A binder for this site on the DUF928 domain-containing protein from Leptothoe kymatousa faces a mixed surface. Aliphatic and aromatic side chains lie among polar ones on the target's strands, and the neighbouring loops carry both positive and negative charges. Covering the nonpolar patches also strips water from nearby polar groups, which then need new partners.

Target sequence: MVQRYKTLCLLALIGGGFCIQEHATAQVTDQLTESTRVRDSLPADNWSFWPDDNDQPPQRTVSGASRGNCSADDLVALMPSSQYGMTSKSRPEVLVATAVESPRKALFSIQSTDDYYYETYVELPDTSGIVSLSLPPEAPELAADELYQWSLILMCNERLRPDSPALQGWIKTHPLENTLARASLDQATEYRNAHLWYDMISLLADLRIQEPNNQDVHDAWHSILDVTNLTDVANEPILN

The binder is a 112-residue nanobody with the starting sequence: EVQLVESGGGLVQAGGSLRLSCVASGIKFSLFFVAWYRQPPGNERDWVATISAHYTDYADSVKGRFTVSRDNAKNTLYLQMNSLEPEDTATYYCWDLFPQIWGQGTLVTVSS

Computed backbone of the complex, before any changes:
């Protein structure tokens, strides 16, 4: 049985260290202050595989259909280059970096080949940053061991056009965890080792918010974005 | 293996009406996010209408004259075209986002 214990404390380390975080872990893996290992254990090569060789993500035409002030160039999905990720959550968070000058309406949708479909309007911020998109509570939960495709389609000039600038990605649901996870760098390492991209990246984003002065969190975040070729958005603030 | 087949095109006089159909085959999931496009002779494909689970939208040139609808029990997308104008002459295509595929097209000719 895995139990989570957390104690957050501020500790000065080399020249001004901050938080040493107590991790709630199983008695075998309970390790306080092991944040350095998360940085060392997040190499990029674990994110380039596909479990089903015949299922490639569709390559969206990146330029979008619209010219002028509506472009996908300012949208970046925080995804590996494969656009594929796994999750153990029934409502995973999808992270998207925006750099738009003005608010935009968009349509966020998730679909499977097995008649799951959900769509919702989202309003993107008028500032640059990283936003989290997820199924709201009224949406049906994702089932375990299923493949889903999500999309985010910009509504250029308030129009819903399929050829509008868009992002897409794949979600493969793993068997759902029955253990509640607490935010910690050790937990992020566990998600990374299990190839749970959505769980890992959203937990790191949460840690950036909760521990803004934690250098180990900063290093882990930048390391994973560097190795997934997302360096350009690594300094963006987490919005929400 | 997924295919979209349009039908219902033809020659019609200005002011007339046509109803286009687009039937999906080779899959068993519903048409949730689908669209109509058209390609006038010698021109690029232009967006006409979109329908999703809860949303519809139309190009300004067809709004009020065209209505998109679907019947998921039949895996069929429809485009009702009323008050047709010669400028509506085009090959009409359906599009399905999941998976991203095009139909073969059906020609509509509107004579003055």
């Amino acid at each position: 049985m895995v139990q989570r214990y957390k104690t957050l404390c501020l500790l000065a380390l080399i020249g001004g260290g901050f938080c040493i975080q107590e991790h709630a872990t199983a008695q075998v893996t309970d390790q306080l202050t092991e944040s350095t290992r998360v940085r060392d254990s997040l190499p990029a090569d674990n994110w380039s595989f596909w479990p089903d060789d015949n299922d490639q993500p569709p390559q969206r035409t990146v330029s979008g259909a619209s010219r002028g002030n509506c472009s996908a160039d300012d949208l970046v999905a925080l995804m590996p280059s494969s656009q594929y990720g796994m999750t153990s959550k029934s409502r995973p968070e999808v992270l998207v970096a925006t750099a738009v000058e003005s608010p935009r309406k968009a349509l966020f949708s998730i679909q499977s080949t097995d008649d799951y479909y959900y769509e919702t309007y989202v309003e993107l911020p008028d500032t640059s940053g990283i936003v989290s998109l997820s199924l709201p509570p009224e949406a049906p939960e994702l089932a375990a061991d299923e493949l889903y495709q999500w999309s985010l389609i910009l509504m250029c000039n308030e129009r819903l056009r399929p050829d509008s600038p868009a992002l897409q990605g794949w979600i493969k649901t793993h068997p759902l965890e029955n253990t509640l996870a607490r935010a910690s760098l050790d937990q992020a390492t566990e998600y990374r080792n299990a190839h749970l991209w959505y769980d890992m990246i959203s937990l790191l984003a949460d840690l950036r918010i909760q521990e803004p002065n934690n250098q180990d969190v900063h290093d882990a975040w930048h390391s994973i974005l560097d190795v997934t070729n997302l360096t350009d958005v690594a300094n963006e603030p987490i919005l929400n | 293996e997924v295919q979209l087949v349009e039908s219902g095109g033809g020659l019609v006089q200005a002011g007339g009406s046509l109803r286009l159909s687009c039937v999906a085959s080779g899959i068993k999931f519903s048409l949730f996010f689908v669209a109509w496009y058209r390609q006038p002779p010698g021109n690029e494909r232009d967006w006409v209408a979109t329908i999703s689970a809860h949303y519809t939208d139309y190009a300004d040139s067809v709004k009020g004259r065209f209505t998109v609808s679907r019947d998921n029990a039949k895996n069929t997308l429809y485009l009702q075209m009323n008050s047709l104008e010669p400028e509506d002459t085009a090959t009409y295509y359906c599009w399905d986002l999941f998976p991203q595929i095009w139909g073969q097209g059906t020609l509509v000719t509107v004579s003055s």

All structures and outcomes here are computed, by scoring the interface of a predicted complex, and none is measured. Residues are numbered sequentially along each chain, without an antibody numbering scheme. Each variant is made from the best design so far and compared with it.

## S30V and D57R

With S30V in CDR1 and D57R in CDR2, computed binding goes down. Binder S30 only grazes the target, whereas D57 forms a salt bridge with target R159 and a hydrogen bond to the target L160 backbone. The variant cannot be placed reliably. Repulsion between the new arginine and R159 is plausible, but the two changes are not separated.

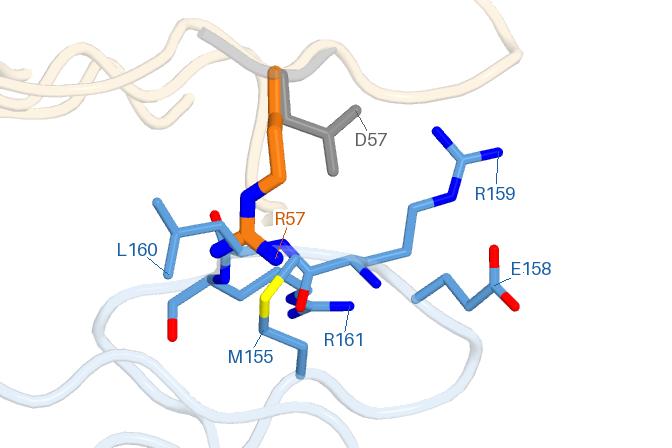
D57R laid onto the earlier pose, with the old side chain gray, the new one orange, and target M155, E158, R159, L160 and R161 blue. Each close-up shows one of several predicted models, with close polar atoms joined by dashes; the text counts only contacts that most of the models share.

## F33I and Q100D

Combining F33I in CDR1 with Q100D in CDR3 is inferior by the score. The F33 ring spans target L107, I153 and L160, while isoleucine reaches only I153. Binder position 100 loses its hydrogen bond to target Q168, and the nanobody shifts. Either loss could contribute.

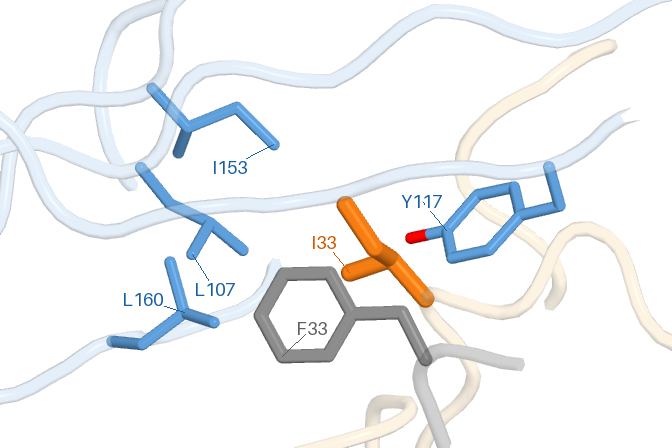
F33I beside target L107, Y117, I153 and L160.

## S30G and D57Y

S30G with D57Y leaves computed binding about the same, and the starting design is retained. Glycine makes no lasting contact. Tyrosine gives up the aspartate's bonds but hydrogen-bonds to target Y121 and lies against target M155 and L160. In the shifted pose, gains and losses appear to balance.

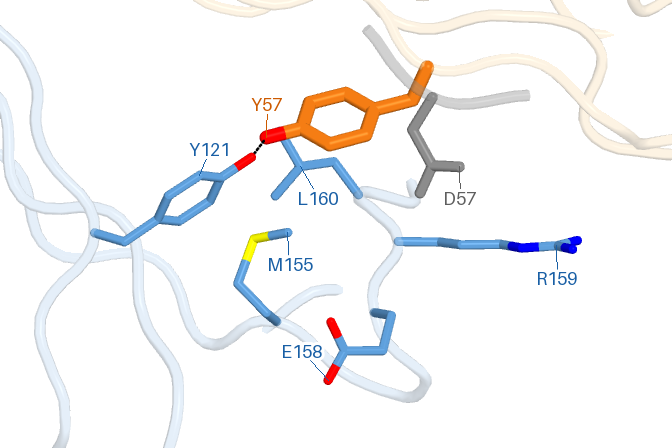
D57Y with target Y121, M155, R159 and L160.

## F32E and L97S

F32E in CDR1 and L97S in CDR3 send computed binding sharply down. Binder F32 rests on target Q111 and Y117, and binder L97 on target I153. No dependable pose emerges, although replacing two hydrophobic contacts with a charge and a small hydroxyl probably costs substantial packing.

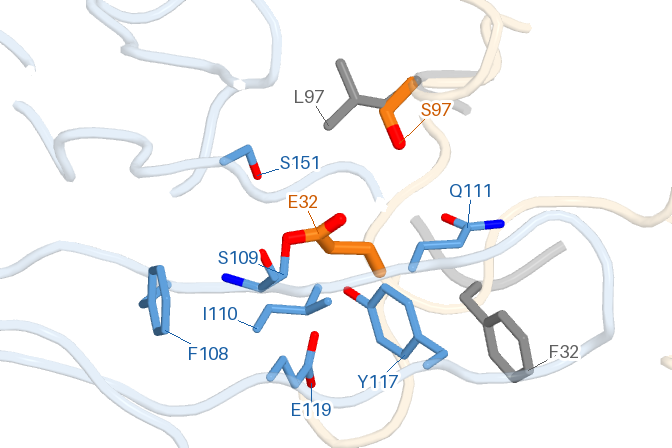
F32E and L97S laid onto the earlier pose, near target S109, Q111, Y117, E119 and S151.

## W95V

The single CDR3 change W95V is inferior by the score. The tryptophan lies against target P162, a typical pairing of an aromatic face with a proline ring. Valine is probably too small to replace it, though the variant's placement is too uncertain to show this.

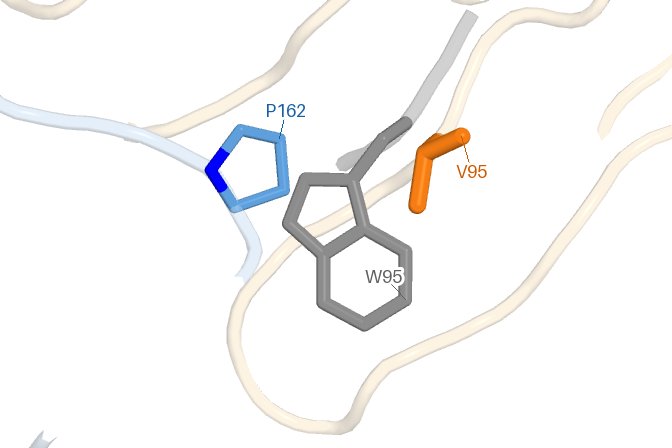
W95V next to target P162.

## D57E

When D57E lengthens the acidic side chain by one carbon, computed binding goes down. The salt bridge to target R159 survives, but the hydrogen bond to the target L160 backbone does not. The nanobody moves, and its T50 loses packing against target L160 and P162. Keeping the charge therefore seems insufficient when the fit to this loop is disturbed.

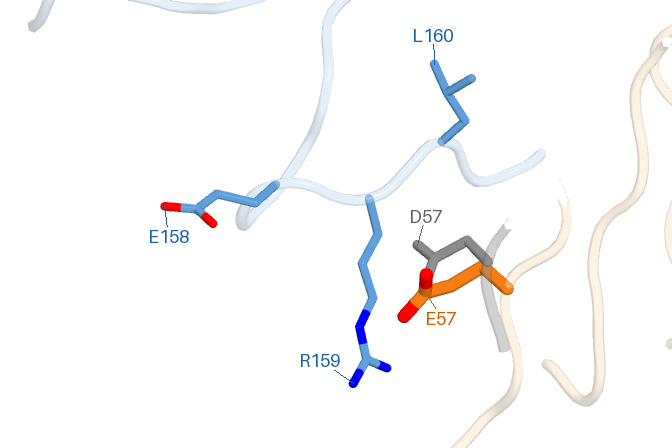
D57E beside target E158, R159 and L160.

## L97H

L97H is superior by the score and becomes the best design so far. Histidine keeps leucine's contact with target I153 and adds hydrogen bonds to target S151 and the P162 backbone. Its ring can both pack and bond, which likely suits this boundary between nonpolar and polar surface.

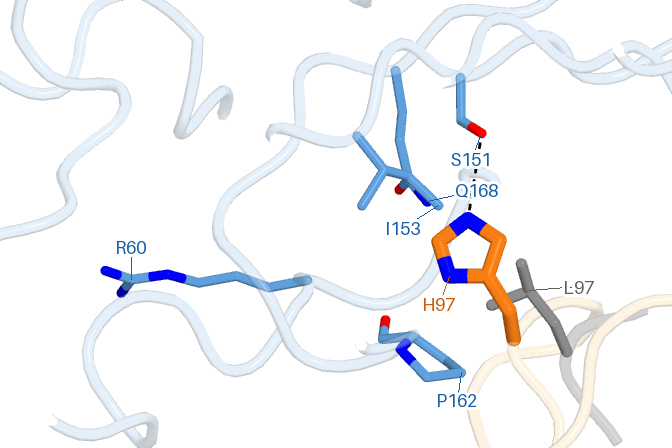
L97H among target S151, I153, P162 and Q168.

## Y55W

Y55W, in CDR2, brings computed binding down. Tyrosine contacts target Y121 and L160, and tryptophan keeps only L160. Binder T50 also loses its hold on L160, and binder F33 its contact with target L107, suggesting that the larger ring unsettles its neighbours.

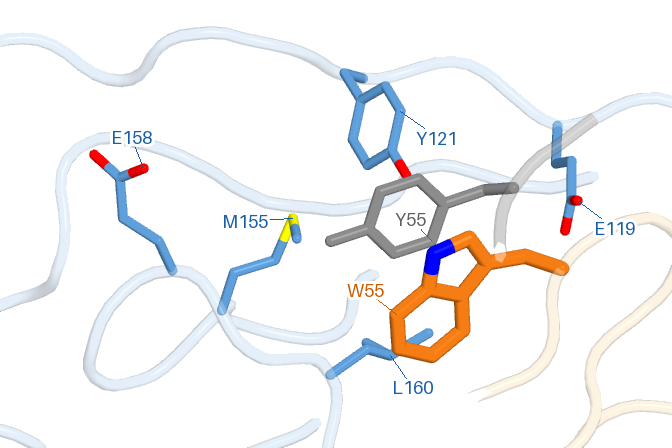
Y55W with target E119, Y121, M155 and L160.

## Q100D

Made alone, Q100D is inferior by the score. In the best design so far, glutamine hydrogen-bonds to target T61 and Q168, while aspartate merely rests against target R60. The shorter, charged side chain apparently cannot replace those bonds.

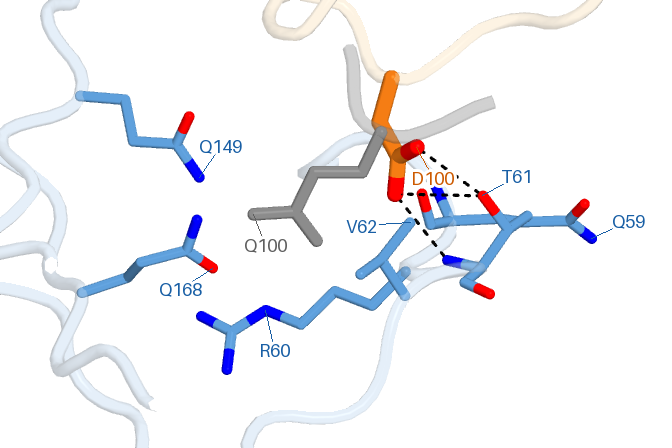
Q100D near target R60, T61, V62 and Q168.

## F29L

With F29L in CDR1, computed binding goes down steeply. At this stage the phenylalanine lies along target Q111, S112 and T113. Leucine may cover that stretch less well, but the variant has no trustworthy pose from which to tell.

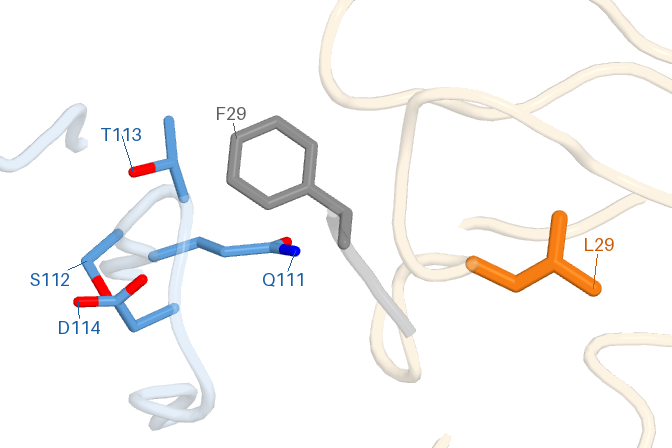
F29L laid onto the earlier pose, beside target Q111, S112, T113 and D114.

## F32L

The F32L variant is inferior by the score. Leucine still touches target Y117 but no longer target Q111, and binder H97 loses its bond to the target P162 backbone. Hydrophobicity alone seems a poor substitute for an aromatic ring here.

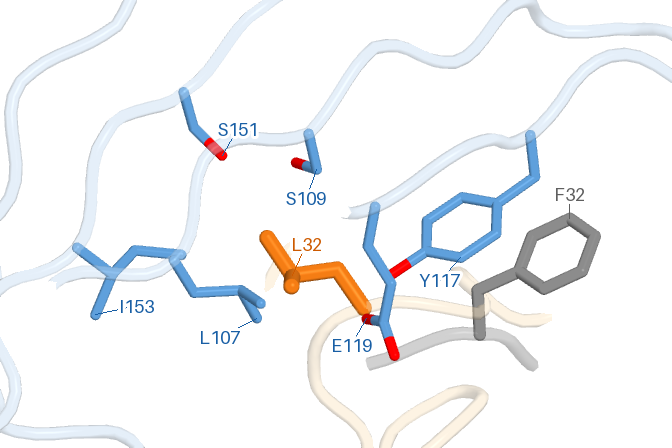
F32L, with the old binder laid onto the new pose, near target L107, S109, Y117 and I153.

## F98K

F98K, in CDR3, is far inferior by the score. Phenylalanine covers target Q111, Q149 and S151. Lysine retains both glutamines and even hydrogen-bonds to Q149, but loses S151, while binder H97 loses its bond to target P162. These modest differences hardly explain so large a drop, and the cost of partly burying a charge may add to them.

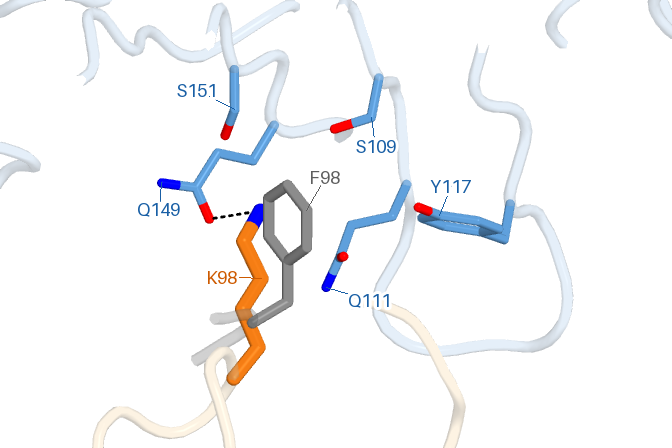
F98K with target S109, Q111, Y117, Q149 and S151.

## F32Y and H54T

F32Y together with H54T in CDR2 takes computed binding up, and both changes are carried forward. Tyrosine keeps a ring on target Y117, though contact with Q111 is lost. Threonine preserves the backbone hydrogen bond to target E119 and adds side-chain bonds to target E119 and Y121. Binder S30 also gains bonds to target Q111 and D115. The richer polar network is a likely cause, but neither change can be credited alone.

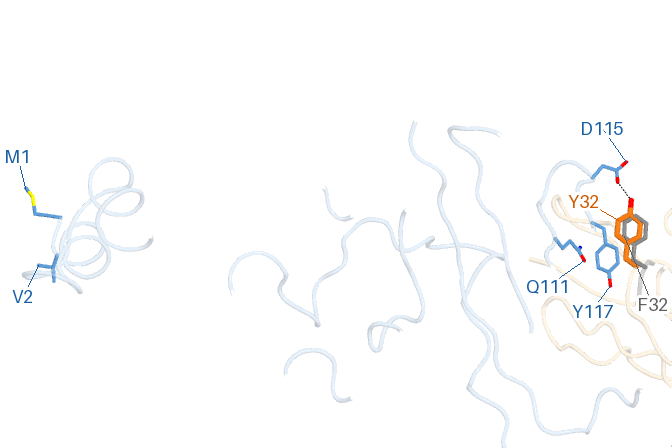
F32Y near target Q111, D115 and Y117.

## Y55K

Y55K is superior by the score and joins the best design so far. Lysine lies against target Y121, M155 and L160, giving up tyrosine's contact with R159 and its bond to the L160 backbone. Binder D57 now bonds to that backbone and loses its salt bridge to R159, and binder W95 gains contact with target V62. A slender, flexible chain may fit this spot better than the rings of tyrosine or tryptophan.

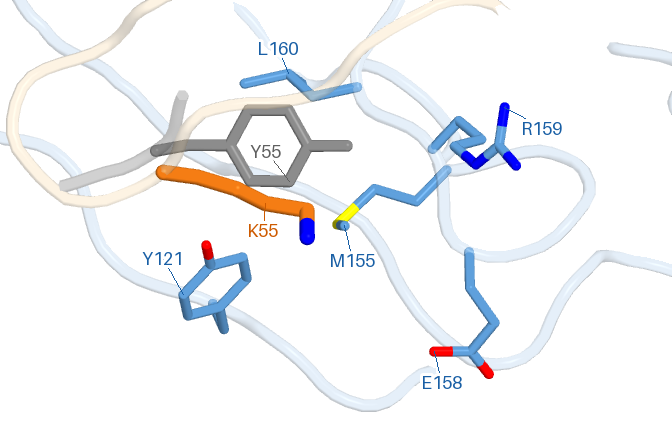
Y55K among target Y121, M155, E158, R159 and L160.

## Y32D and S52R

Y32D paired with S52R in CDR2 drives computed binding far down. Aspartate still touches target Y117, and arginine replaces serine's hydrogen bond to target E119 with a salt bridge. However, the pose moves, and binder framework residues Y37 and W47 lose a bond to the target D163 backbone and packing on target R161, respectively. The lost ring, the added bulk or both may outweigh the new charge pair.

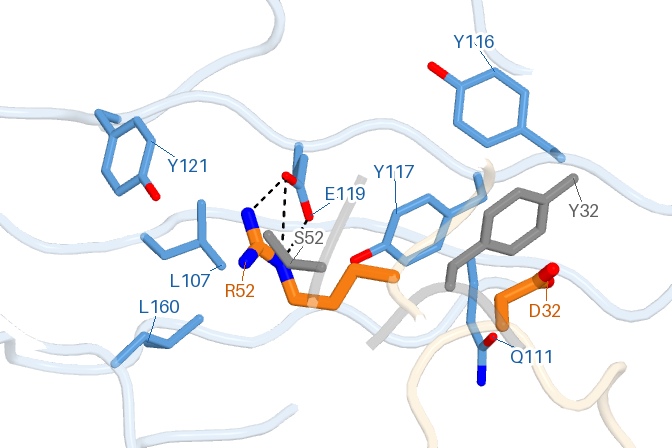
Y32D and S52R with target L107, Q111, Y117, E119 and Y121.

## A59Y and Q100Y

A variant carrying A59Y in CDR2 and Q100Y is inferior by the score. Binder A59 only brushes target R159, and its replacement finds no stable partner. At position 100, the hydrogen bond to target Q168 gives way to packing on target V62. As with Q100D, losing that bond may matter, though A59Y could also contribute.

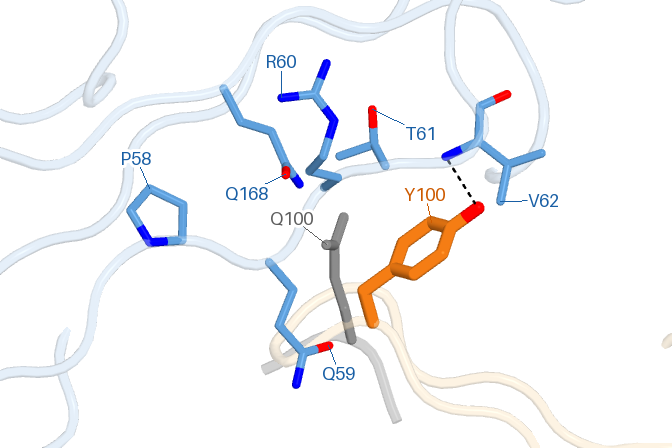
Q100Y beside target Q59, R60, T61, V62 and Q168.

## F29S and A53E

With F29S and the CDR2 change A53E, computed binding goes up, and both are kept. By now F29 has no persistent target contact, unlike when F29L was tried, and serine hydrogen-bonds to target D115. Binder E53 keeps alanine's contacts with target Y117 and E119, so they reveal no benefit from its charge. Binder Y32, T54 and K55 gain bonds to target D115, Y121 and the E158 backbone, respectively. These bonds may explain the gain, which belongs to the pair.

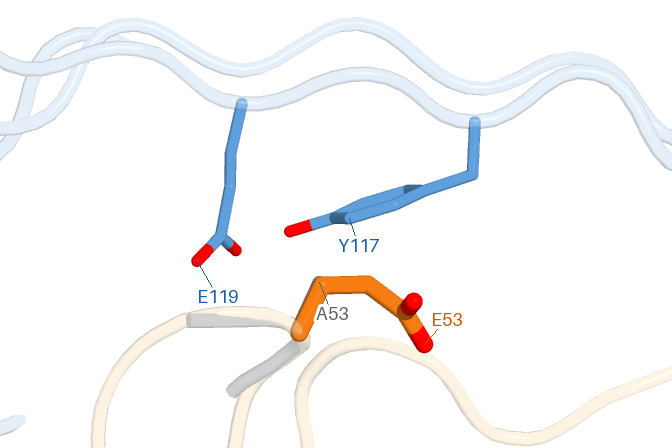
A53E next to target Y117 and E119.

## The resulting design

This last variant is the best overall. It carries F29S, F32Y, A53E, H54T, Y55K and L97H, is far superior to the start by the score, and has a confidently predicted interface.

Final sequence: EVQLVESGGGLVQAGGSLRLSCVASGIKSSLYFVAWYRQPPGNERDWVATISETKTDYADSVKGRFTVSRDNAKNTLYLQMNSLEPEDTATYYCWDHFPQIWGQGTLVTVSS

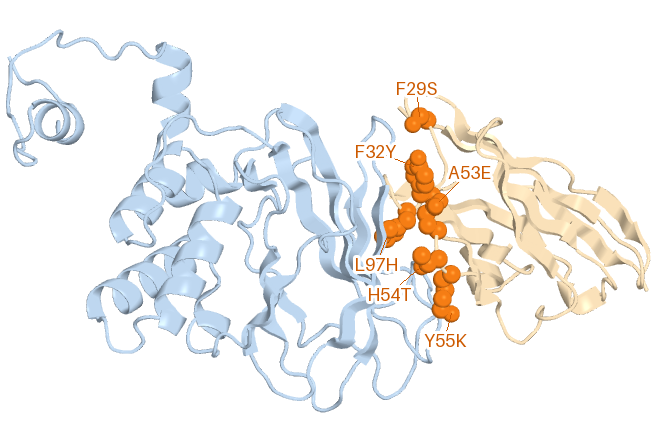
The whole final complex, with the target pale blue, the binder pale orange and side chains that differ from the start as orange spheres.

## What this target wants from a binder

The predictions favor an aromatic core bordered by hydrogen-bonding side chains. Binder position 32 places a ring on target Y117, F33 covers target I153 and L160, W95 meets target P162, and F98 lies across the target strands around Q111, Q149 and S151. Framework Y37, W47 and D60 engage the target loop from R159 to D163, although they were never varied.

Around this core, the favored binder residues are histidine at 97, bonding to target S151, glutamine at 100, bonding to target Q168, and lysine at 55, along target M155 and L160. Small hydroxyl residues at 52 and 54 serve target E119, and S29, S30 and Y32 surround target D115, though the evidence for these comes from paired changes. At 57, aspartate is preferred to glutamate, and tyrosine is tolerated alongside S30G.

The predictions disfavor variants that replace the core rings with aliphatic or charged side chains, put tryptophan at 55, remove glutamine from 100, or put leucine at 29 while its ring is engaged. Arginine at 52 or 57 is also suspect, although each was tried only in a pair. A salt bridge alone is a poor guide on this surface, where computed binding tends to rise when hydrogen bonds are added and the core packing is preserved.